# A nanobody interface with dUTP diphosphatase

Our target is a dUTP diphosphatase from Eubacteriales: MKEIEVAVEICREGAKLPEYQNEWDSGMDVCAAEDVIIRPNETVIVPTGLKLAIPPGYEIQVRPRSGITLRTPLRISNSPGTIDAGYRDEVGIIITNTSAETGDSTEYYTVDSLGNKQGIYLIRKGDRIAQLVLQEVPRMRLKVVDSVAGIGTNRGGGFGSTGVNEREAKI

Our starting binder is this nanobody: QVQLQESGGGLVQPGGSLRLSCAASGSISSSNIVGWYRQAPGKQREPVAISLSSGSTLYAEPVKGRFTISRDNAQNKVYLQMNSLKPEDTAVYYCWLQRGPFARSSWGQGTQVTVSS

Predicted complex (target, then binder):
């Protein structure tokens, strides 16, 4: 199994290192470093207490945990979030609570809640809120050409209605 | 860097009342979430009362009906009125503030509340 070293700095007291939960997991689970309240239709950044030095040629993607997505209205707003190799600031998880408004509720829910409960969510310090997936990423070098139609296989019929380079295009 | 300063803790008999106050070094806007947590000996810090920007409040089950959170945004203060106090309310009480989209928490130093005869 190929392993790539990623330097990590802990920048909040008591922040947890990310961990693979099972041997063949593609991502490490990452934890919240603070308690955070997220109201219905609100987007917040949940701090992780981690700064990373990702080597060139790689990125880290912030992906959801399927259990949270299945059982709660919490969503990682920019999933997959991209952490570039040059990024040196604290990693934050951007979470939206997609709940409908619940009026004057006095209850809150957590990442362990079931049944897709609608309302206010509390992320607790130490909650596993996302996963980090290391990806190898080549850089593009663009070559401007007059047409791509003759490069490789042209399937034609792109958006359909007025396709211009079908084996049937008109212009 | 908002600093929070609690006051009003102390020793009180069961059934008594206390009012905790928290002064913030910076402005508290109506969009901020403020609250009180407590930590009893040997236990984890837990939320007690939270005031949302809309005026909605959340209370931990053991304190519902006995504690009331309020906020004075013009004075940058948050209060916790604690009535019908019980020995199990003995803890260090912390003021808490969540600000901005980065959800950075600010914590006070804590004030001791002791309920005993």
């Amino acid at each position: 199994m190929k392993e790539i070293e990623v330097a990590v700095e802990i920048c909040r007291e008591g922040a947890k290192l990310p961990e693979y939960q099972n041997e063949w997991d593609s991502g490490m689970d990452v934890c919240a470093a603070e308690d955070v309240i997220i109201r219905p239709n609100e987007t917040v950044i949940v701090p992780t207490g981690l700064k990373l030095a990702i080597p060139p040629g790689y990125e880290i993607q912030v992906r959801p945990r399927s259990g949270i997505t299945l059982r709660t209205p919490l969503r990682i707003s920019n999933s997959p979030g991209t952490i570039d190799a040059g990024y040196r600031d604290e990693v934050g998880i951007i979470i939206t609570n997609t709940s409908a408004e619940t009026g004057d509720s006095t209850e809150y829910y957590t990442v362990d809640s079931l049944g897709n409960k609608q309302g206010i969510y509390l992320i607790r310090k130490g909650d596993r809120i996302a996963q980090l997936v290391l990806q190898e990423v080549p850089r593009m070098r663009l070559k401007v050409v007059d047409s791509v139609a003759g490069i490789g296989t042209n399937r034609g019929g792109g958006f359909g209605s007025t396709g211009v380079n079908e084996r049937e295009a008109k212009i | 860097q908002v600093q929070l300063q609690e006051s009003g803790g102390g020793l009180v008999q069961p059934g008594g009342s206390l009012r905790l106050s928290c002064a913030a070094s910076g402005s508290i806007s109506s969009s901020n979430i403020v609250g009180w947590y407590r930590q009893a000996p040997g236990k984890q810090r837990e939320p007690v009362a939270i005031s949302l920007s809309s005026g909605s409040t959340l209370y931990a089950e053991p304190v519902k009906g006995r504690f009331t959170i309020s906020r004075d945004n013009a004075q940058n203060k948050v209060y916790l009125q604690m009535n019908s106090l019980k020995p199990e309310d003995t803890a260090v009480y912390y003021c808490w503030l969540q600000r901005g989209p980065f959800a950075r928490s600010s914590w006070g130093q804590g004030t001791q509340v002791t309920v005993s005869s």

The site centres on the target's strand residues Val36, Ile37 and Ile45, bordered by loops carrying Arg12, Asp35, Arg39 and Tyr108. Numbering is sequential along each chain, with no antibody scheme. Every structure and binding effect here is a model's prediction, and none is measured. Each step edits the best design so far, which we call the incumbent.

## CDR3 along the target strands

Consider glutamine 98 to leucine with phenylalanine 102 to valine, which is predicted to worsen binding. The binder's Gln98 rests against target Val36 and Ile37 and hydrogen-bonds to the Ile37 backbone, while its Phe102 lies on target Ile45. The variant cannot be placed reliably. Leucine cannot make that bond and valine covers less surface, so either edit could be responsible.

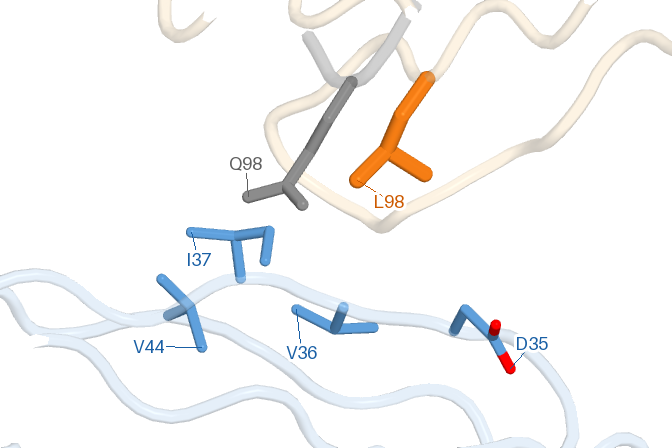
Glutamine 98 to leucine near target Val36 and Ile37, with the old side chain gray, the new one orange and target residues blue. Throughout, dashed lines are the polar contacts of just the one model drawn; some don't hold up in repeat predictions, and the text doesn't count them.

What serine 105 to glutamate does, basically, is reduce predicted binding. The binder's Ser105 touches target Glu34 and hydrogen-bonds to the Asp35 backbone. With glutamate, the model finds no dependable arrangement. A longer, negative side chain is probably unwelcome beside these acids.

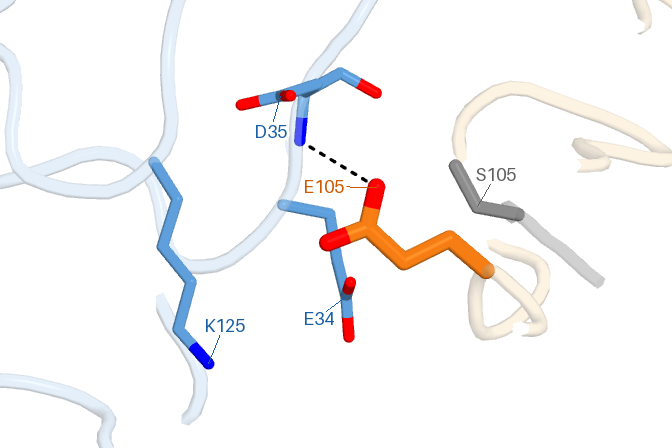
Serine 105 to glutamate beside target Glu34, Asp35 and Lys125.

With tryptophan 96 to valine and glutamine 98 to valine, modelled binding strength seems lower than the incumbent's. Both original side chains lean on target Ile37, and the variant's position is uncertain. Short valines would plausibly leave Ile37 less covered and its backbone without a partner.

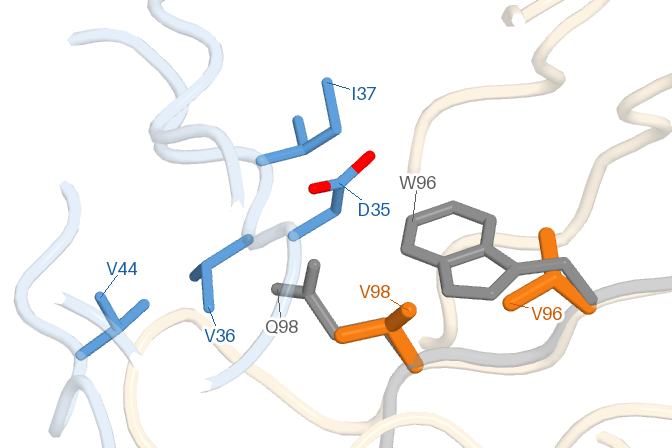
Tryptophan 96 to valine and glutamine 98 to valine, laid onto the earlier design's pose near target Val36 and Ile37.

Consider phenylalanine 102 to tyrosine with arginine 104 to lysine, which is expected to leave binding about the same. Tyr102 keeps the ring against target Ile45 and adds a hydrogen bond to Glu90. Arg104 sits near the target's likewise positive Arg12, whereas Lys104 makes no lasting contact. But the binder's Gln98 slips off Ile37, perhaps offsetting these gains. We keep the incumbent.

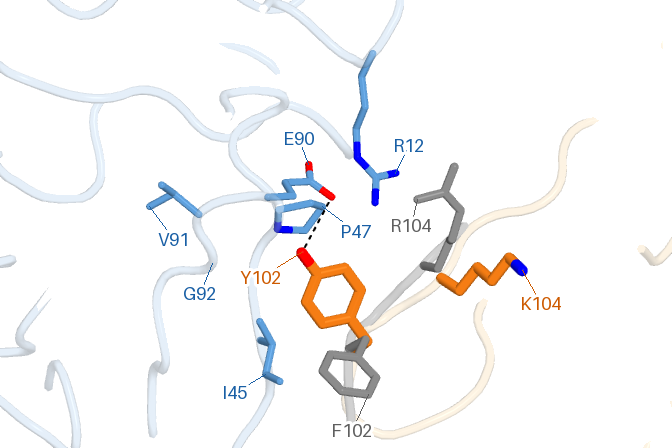
Phenylalanine 102 to tyrosine and arginine 104 to lysine, with target Arg12, Ile45 and Glu90.

What glutamine 98 to tyrosine with arginine 104 to threonine does is lower predicted binding. No trustworthy complex emerges. Threonine removes the positive charge near target Arg12, which should help, so suspicion falls on replacing the Gln98 amide with a bulky ring, though the pair cannot be separated.

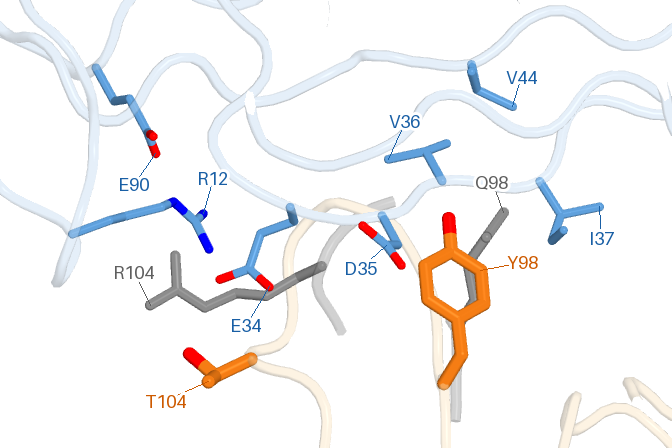
Glutamine 98 to tyrosine and arginine 104 to threonine, with target Arg12, Val36 and Ile37.

Computed binding for tryptophan 96 to asparagine with proline 101 to phenylalanine seems weaker than the incumbent's. Trp96 covers target Ile37, and Pro101 forms a backbone-to-backbone hydrogen bond with target Ile45. The variant has no settled placement. Asparagine offers little hydrophobic surface, and replacing proline may loosen the loop.

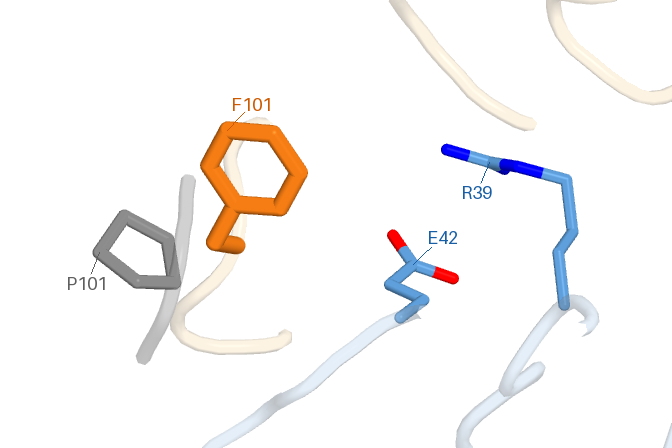
Proline 101 to phenylalanine, with target Arg39 and Glu42.

Consider tryptophan 96 to isoleucine with glutamine 98 to tryptophan, which tends to worsen binding in the model. Again the docking is unreliable. Both side chains facing target Ile37 are now hydrophobic, so hydrophobicity alone appears insufficient, and shape and the glutamine's hydrogen bond probably matter.

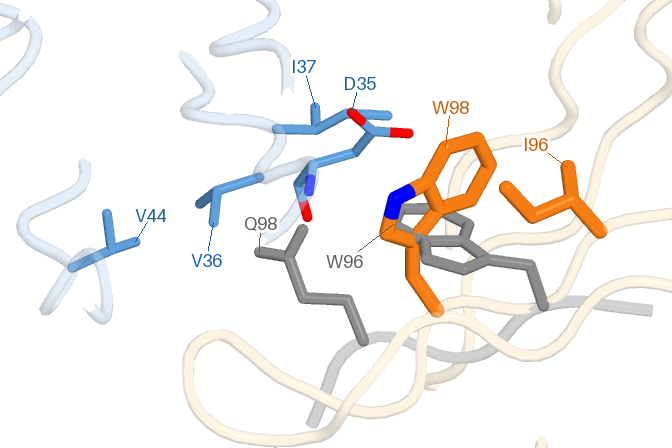
Tryptophan 96 to isoleucine and glutamine 98 to tryptophan, near target Val36 and Ile37.

## CDR2 and its surroundings

What tyrosine 59 to proline does is boost predicted binding. This CDR2 position only grazes target Thr106, before and after, and the binder's Ser105 loses its bond to the Asp35 backbone. The contacts do not explain the gain, although proline might stiffen the local backbone. Pro59 joins the incumbent.

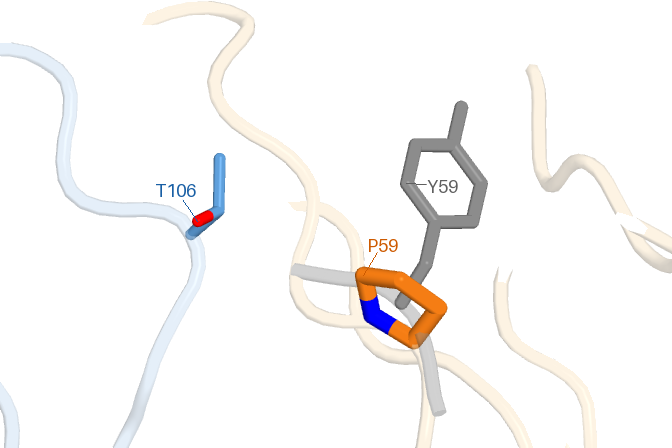
Tyrosine 59 to proline beside target Thr106.

For isoleucine 50 to glutamine with leucine 58 to aspartate, predicted binding strength falls far below the incumbent's. Ile50 meets target Ile37, and Leu58 nestles against target Thr106, Glu107, Tyr108 and Ile120. The variant cannot be positioned with confidence. Both edits put polar groups on largely hydrophobic surface, and the aspartate may also repel Glu107.

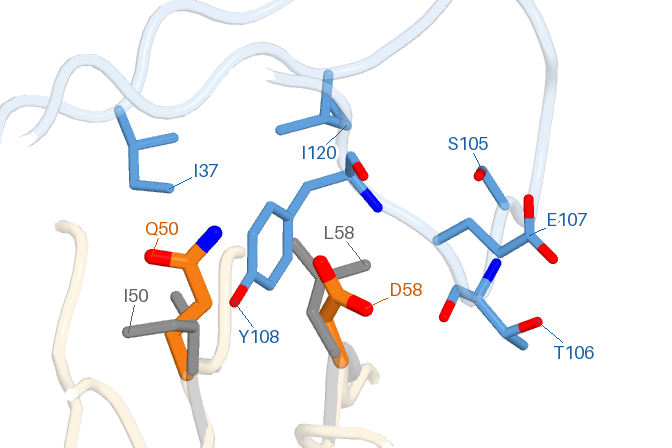
Isoleucine 50 to glutamine and leucine 58 to aspartate, laid onto the earlier design's pose near target Ile37, Glu107, Tyr108 and Ile120.

Consider leucine 52 to aspartate with glutamine 98 to phenylalanine, which is predicted to worsen binding greatly. No credible arrangement appears. A charge replaces the leucine against target Ile120, and phenylalanine cannot supply the bond to the Ile37 backbone. Either could be costly.

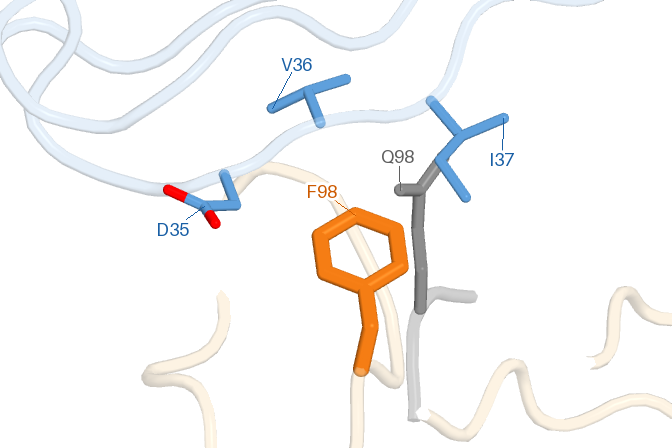
Glutamine 98 to phenylalanine near target Asp35, Val36 and Ile37.

What serine 53 to aspartate with glutamine 98 to phenylalanine does is sharply reduce expected binding. Ser53 hydrogen-bonds to target Arg39, and aspartate should suit that partner, yet the variant finds no reliable footing. The phenylalanine is the likelier cause, since every replacement of Gln98 has accompanied a predicted loss.

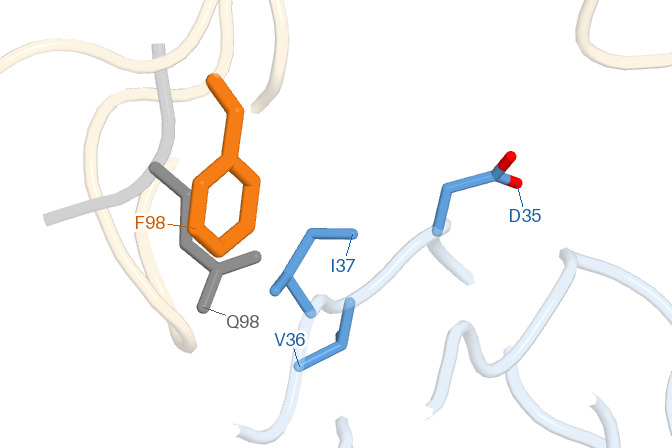
Glutamine 98 to phenylalanine, with target Asp35, Val36 and Ile37.

Modelled binding strength for the leucine 52 to arginine variant seems far lower than the incumbent's. In place of leucine's contact with target Ile120, we get no well-defined complex. This edit stands alone, so the loss belongs to it. Repulsion from target Arg39 may contribute, but aspartate also featured in a loss, suggesting that this position prefers an uncharged, hydrophobic side chain.

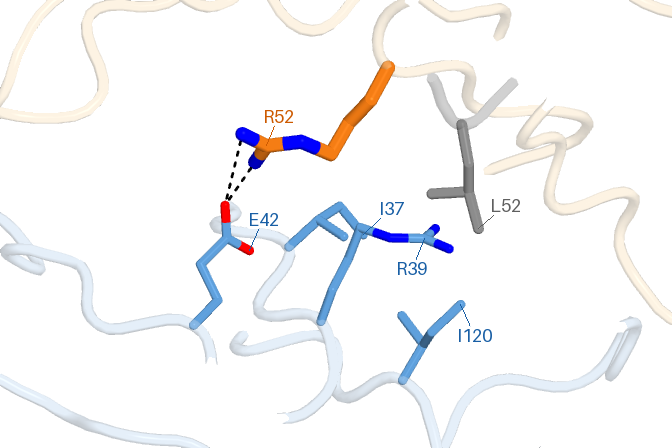
Leucine 52 to arginine among target Ile37, Arg39, Glu42 and Ile120.

## Across the three loops

Consider serine 53 to leucine with proline 101 to valine, which is computed to worsen binding. Val101 keeps the backbone bond with target Ile45, but Leu53 merely brushes target Arg39, where serine made a hydrogen bond. The binder's Ile33 also leaves Arg39, and its Gln98 stops resting on Ile37. A looser hold around Arg39 is a plausible explanation.

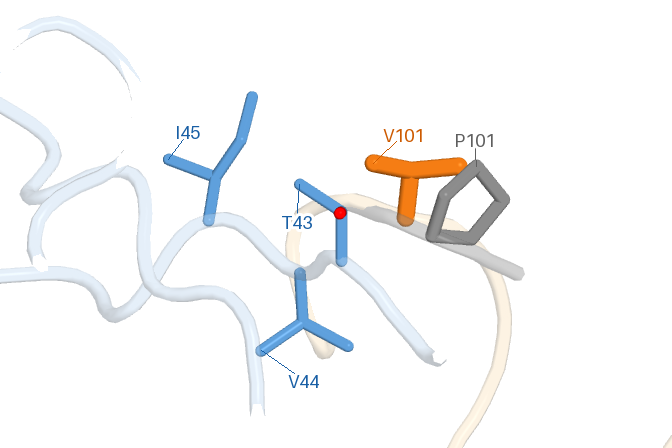
Proline 101 to valine beside target Thr43, Val44 and Ile45.

What isoleucine 33 to histidine with serine 53 to aspartate does is greatly boost predicted binding. In CDR1, His33 keeps isoleucine's contact with target Ile37 but releases Arg39, which now forms a salt bridge with Asp53. The binder's Leu52 shifts from Ile120 to Ile37, and its Leu58 leaves Glu107. Its Gln98 trades contact with Val36 for a bond to the Asp35 backbone, and its Phe102 gains a backbone bond to Arg12.

The salt bridge is an attractive explanation, but histidine may share the credit, and Asp53 earlier accompanied a loss when Gln98 was replaced. We carry both edits forward.

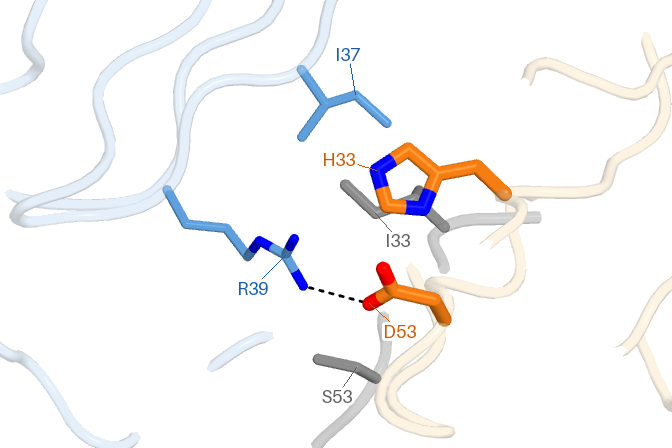
Isoleucine 33 to histidine and serine 53 to aspartate, with target Ile37 and Arg39.

With leucine 58 to alanine and alanine 103 to valine, predicted binding strength seems higher than the incumbent's. Val103 retains alanine's backbone bond to target Arg12 and its contact with target Pro47, reaches Val36 and Val44, and pairs backbones with Ile45. Its branched side chain appears to fill this hydrophobic patch better.

Ala58 gives up leucine's packing against target Thr106, Tyr108 and Ile120 but makes a backbone bond to Tyr108. The binder's His33 now touches Arg39 and Glu42, hydrogen-bonding to the latter, while its Leu52 leaves Ile37. Target Glu107 loses both a salt bridge with binder Lys64 and an unfavorable neighbor, binder Glu61. We keep both edits without knowing which contributes more.

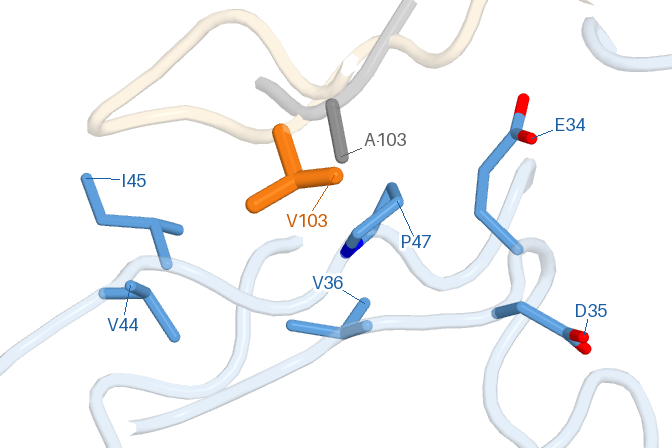
Alanine 103 to valine among target Val36, Val44, Ile45 and Pro47.

## What this target wants

The best design overall carries His33, Asp53, Ala58, Pro59 and Val103, and is predicted to bind far better than the start, with a confidently modelled interface.

Its sequence is: QVQLQESGGGLVQPGGSLRLSCAASGSISSSNHVGWYRQAPGKQREPVAISLDSGSTAPAEPVKGRFTISRDNAQNKVYLQMNSLKPEDTAVYYCWLQRGPFVRSSWGQGTQVTVSS

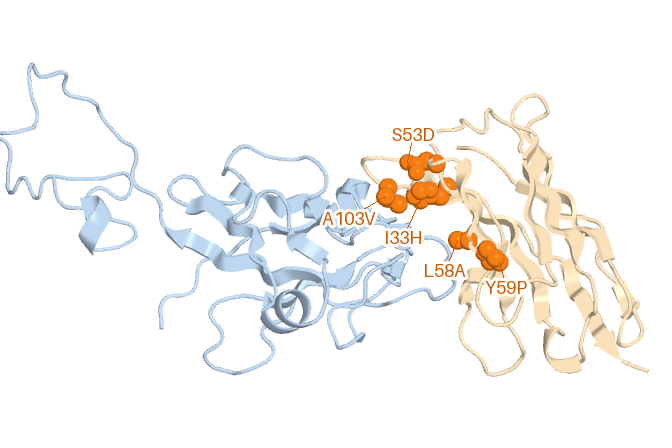
The final complex, with the target pale blue, the binder pale orange and side chains that differ from the start as orange spheres.

The predictions favor keeping the binder's Trp96 against target Ile37 and its Gln98 bonded to that residue's backbone, although neither was changed alone. Further along CDR3, they favor backbone pairing with target Ile45, an aromatic ring at 102 and a compact hydrophobe at 103.

Around target Arg39 and Glu42, they favor the binder's Asp53 and His33 together, with leucine kept at 52. Near target Tyr108, they favor keeping binder Ile50 and Pro59, and they accept a small side chain at 58.

The binder changes they disfavor are charge at 52, glutamate at 105, the polar pair at 50 and 58, smaller residues at 96, and hydrophobic or aromatic replacements for Gln98.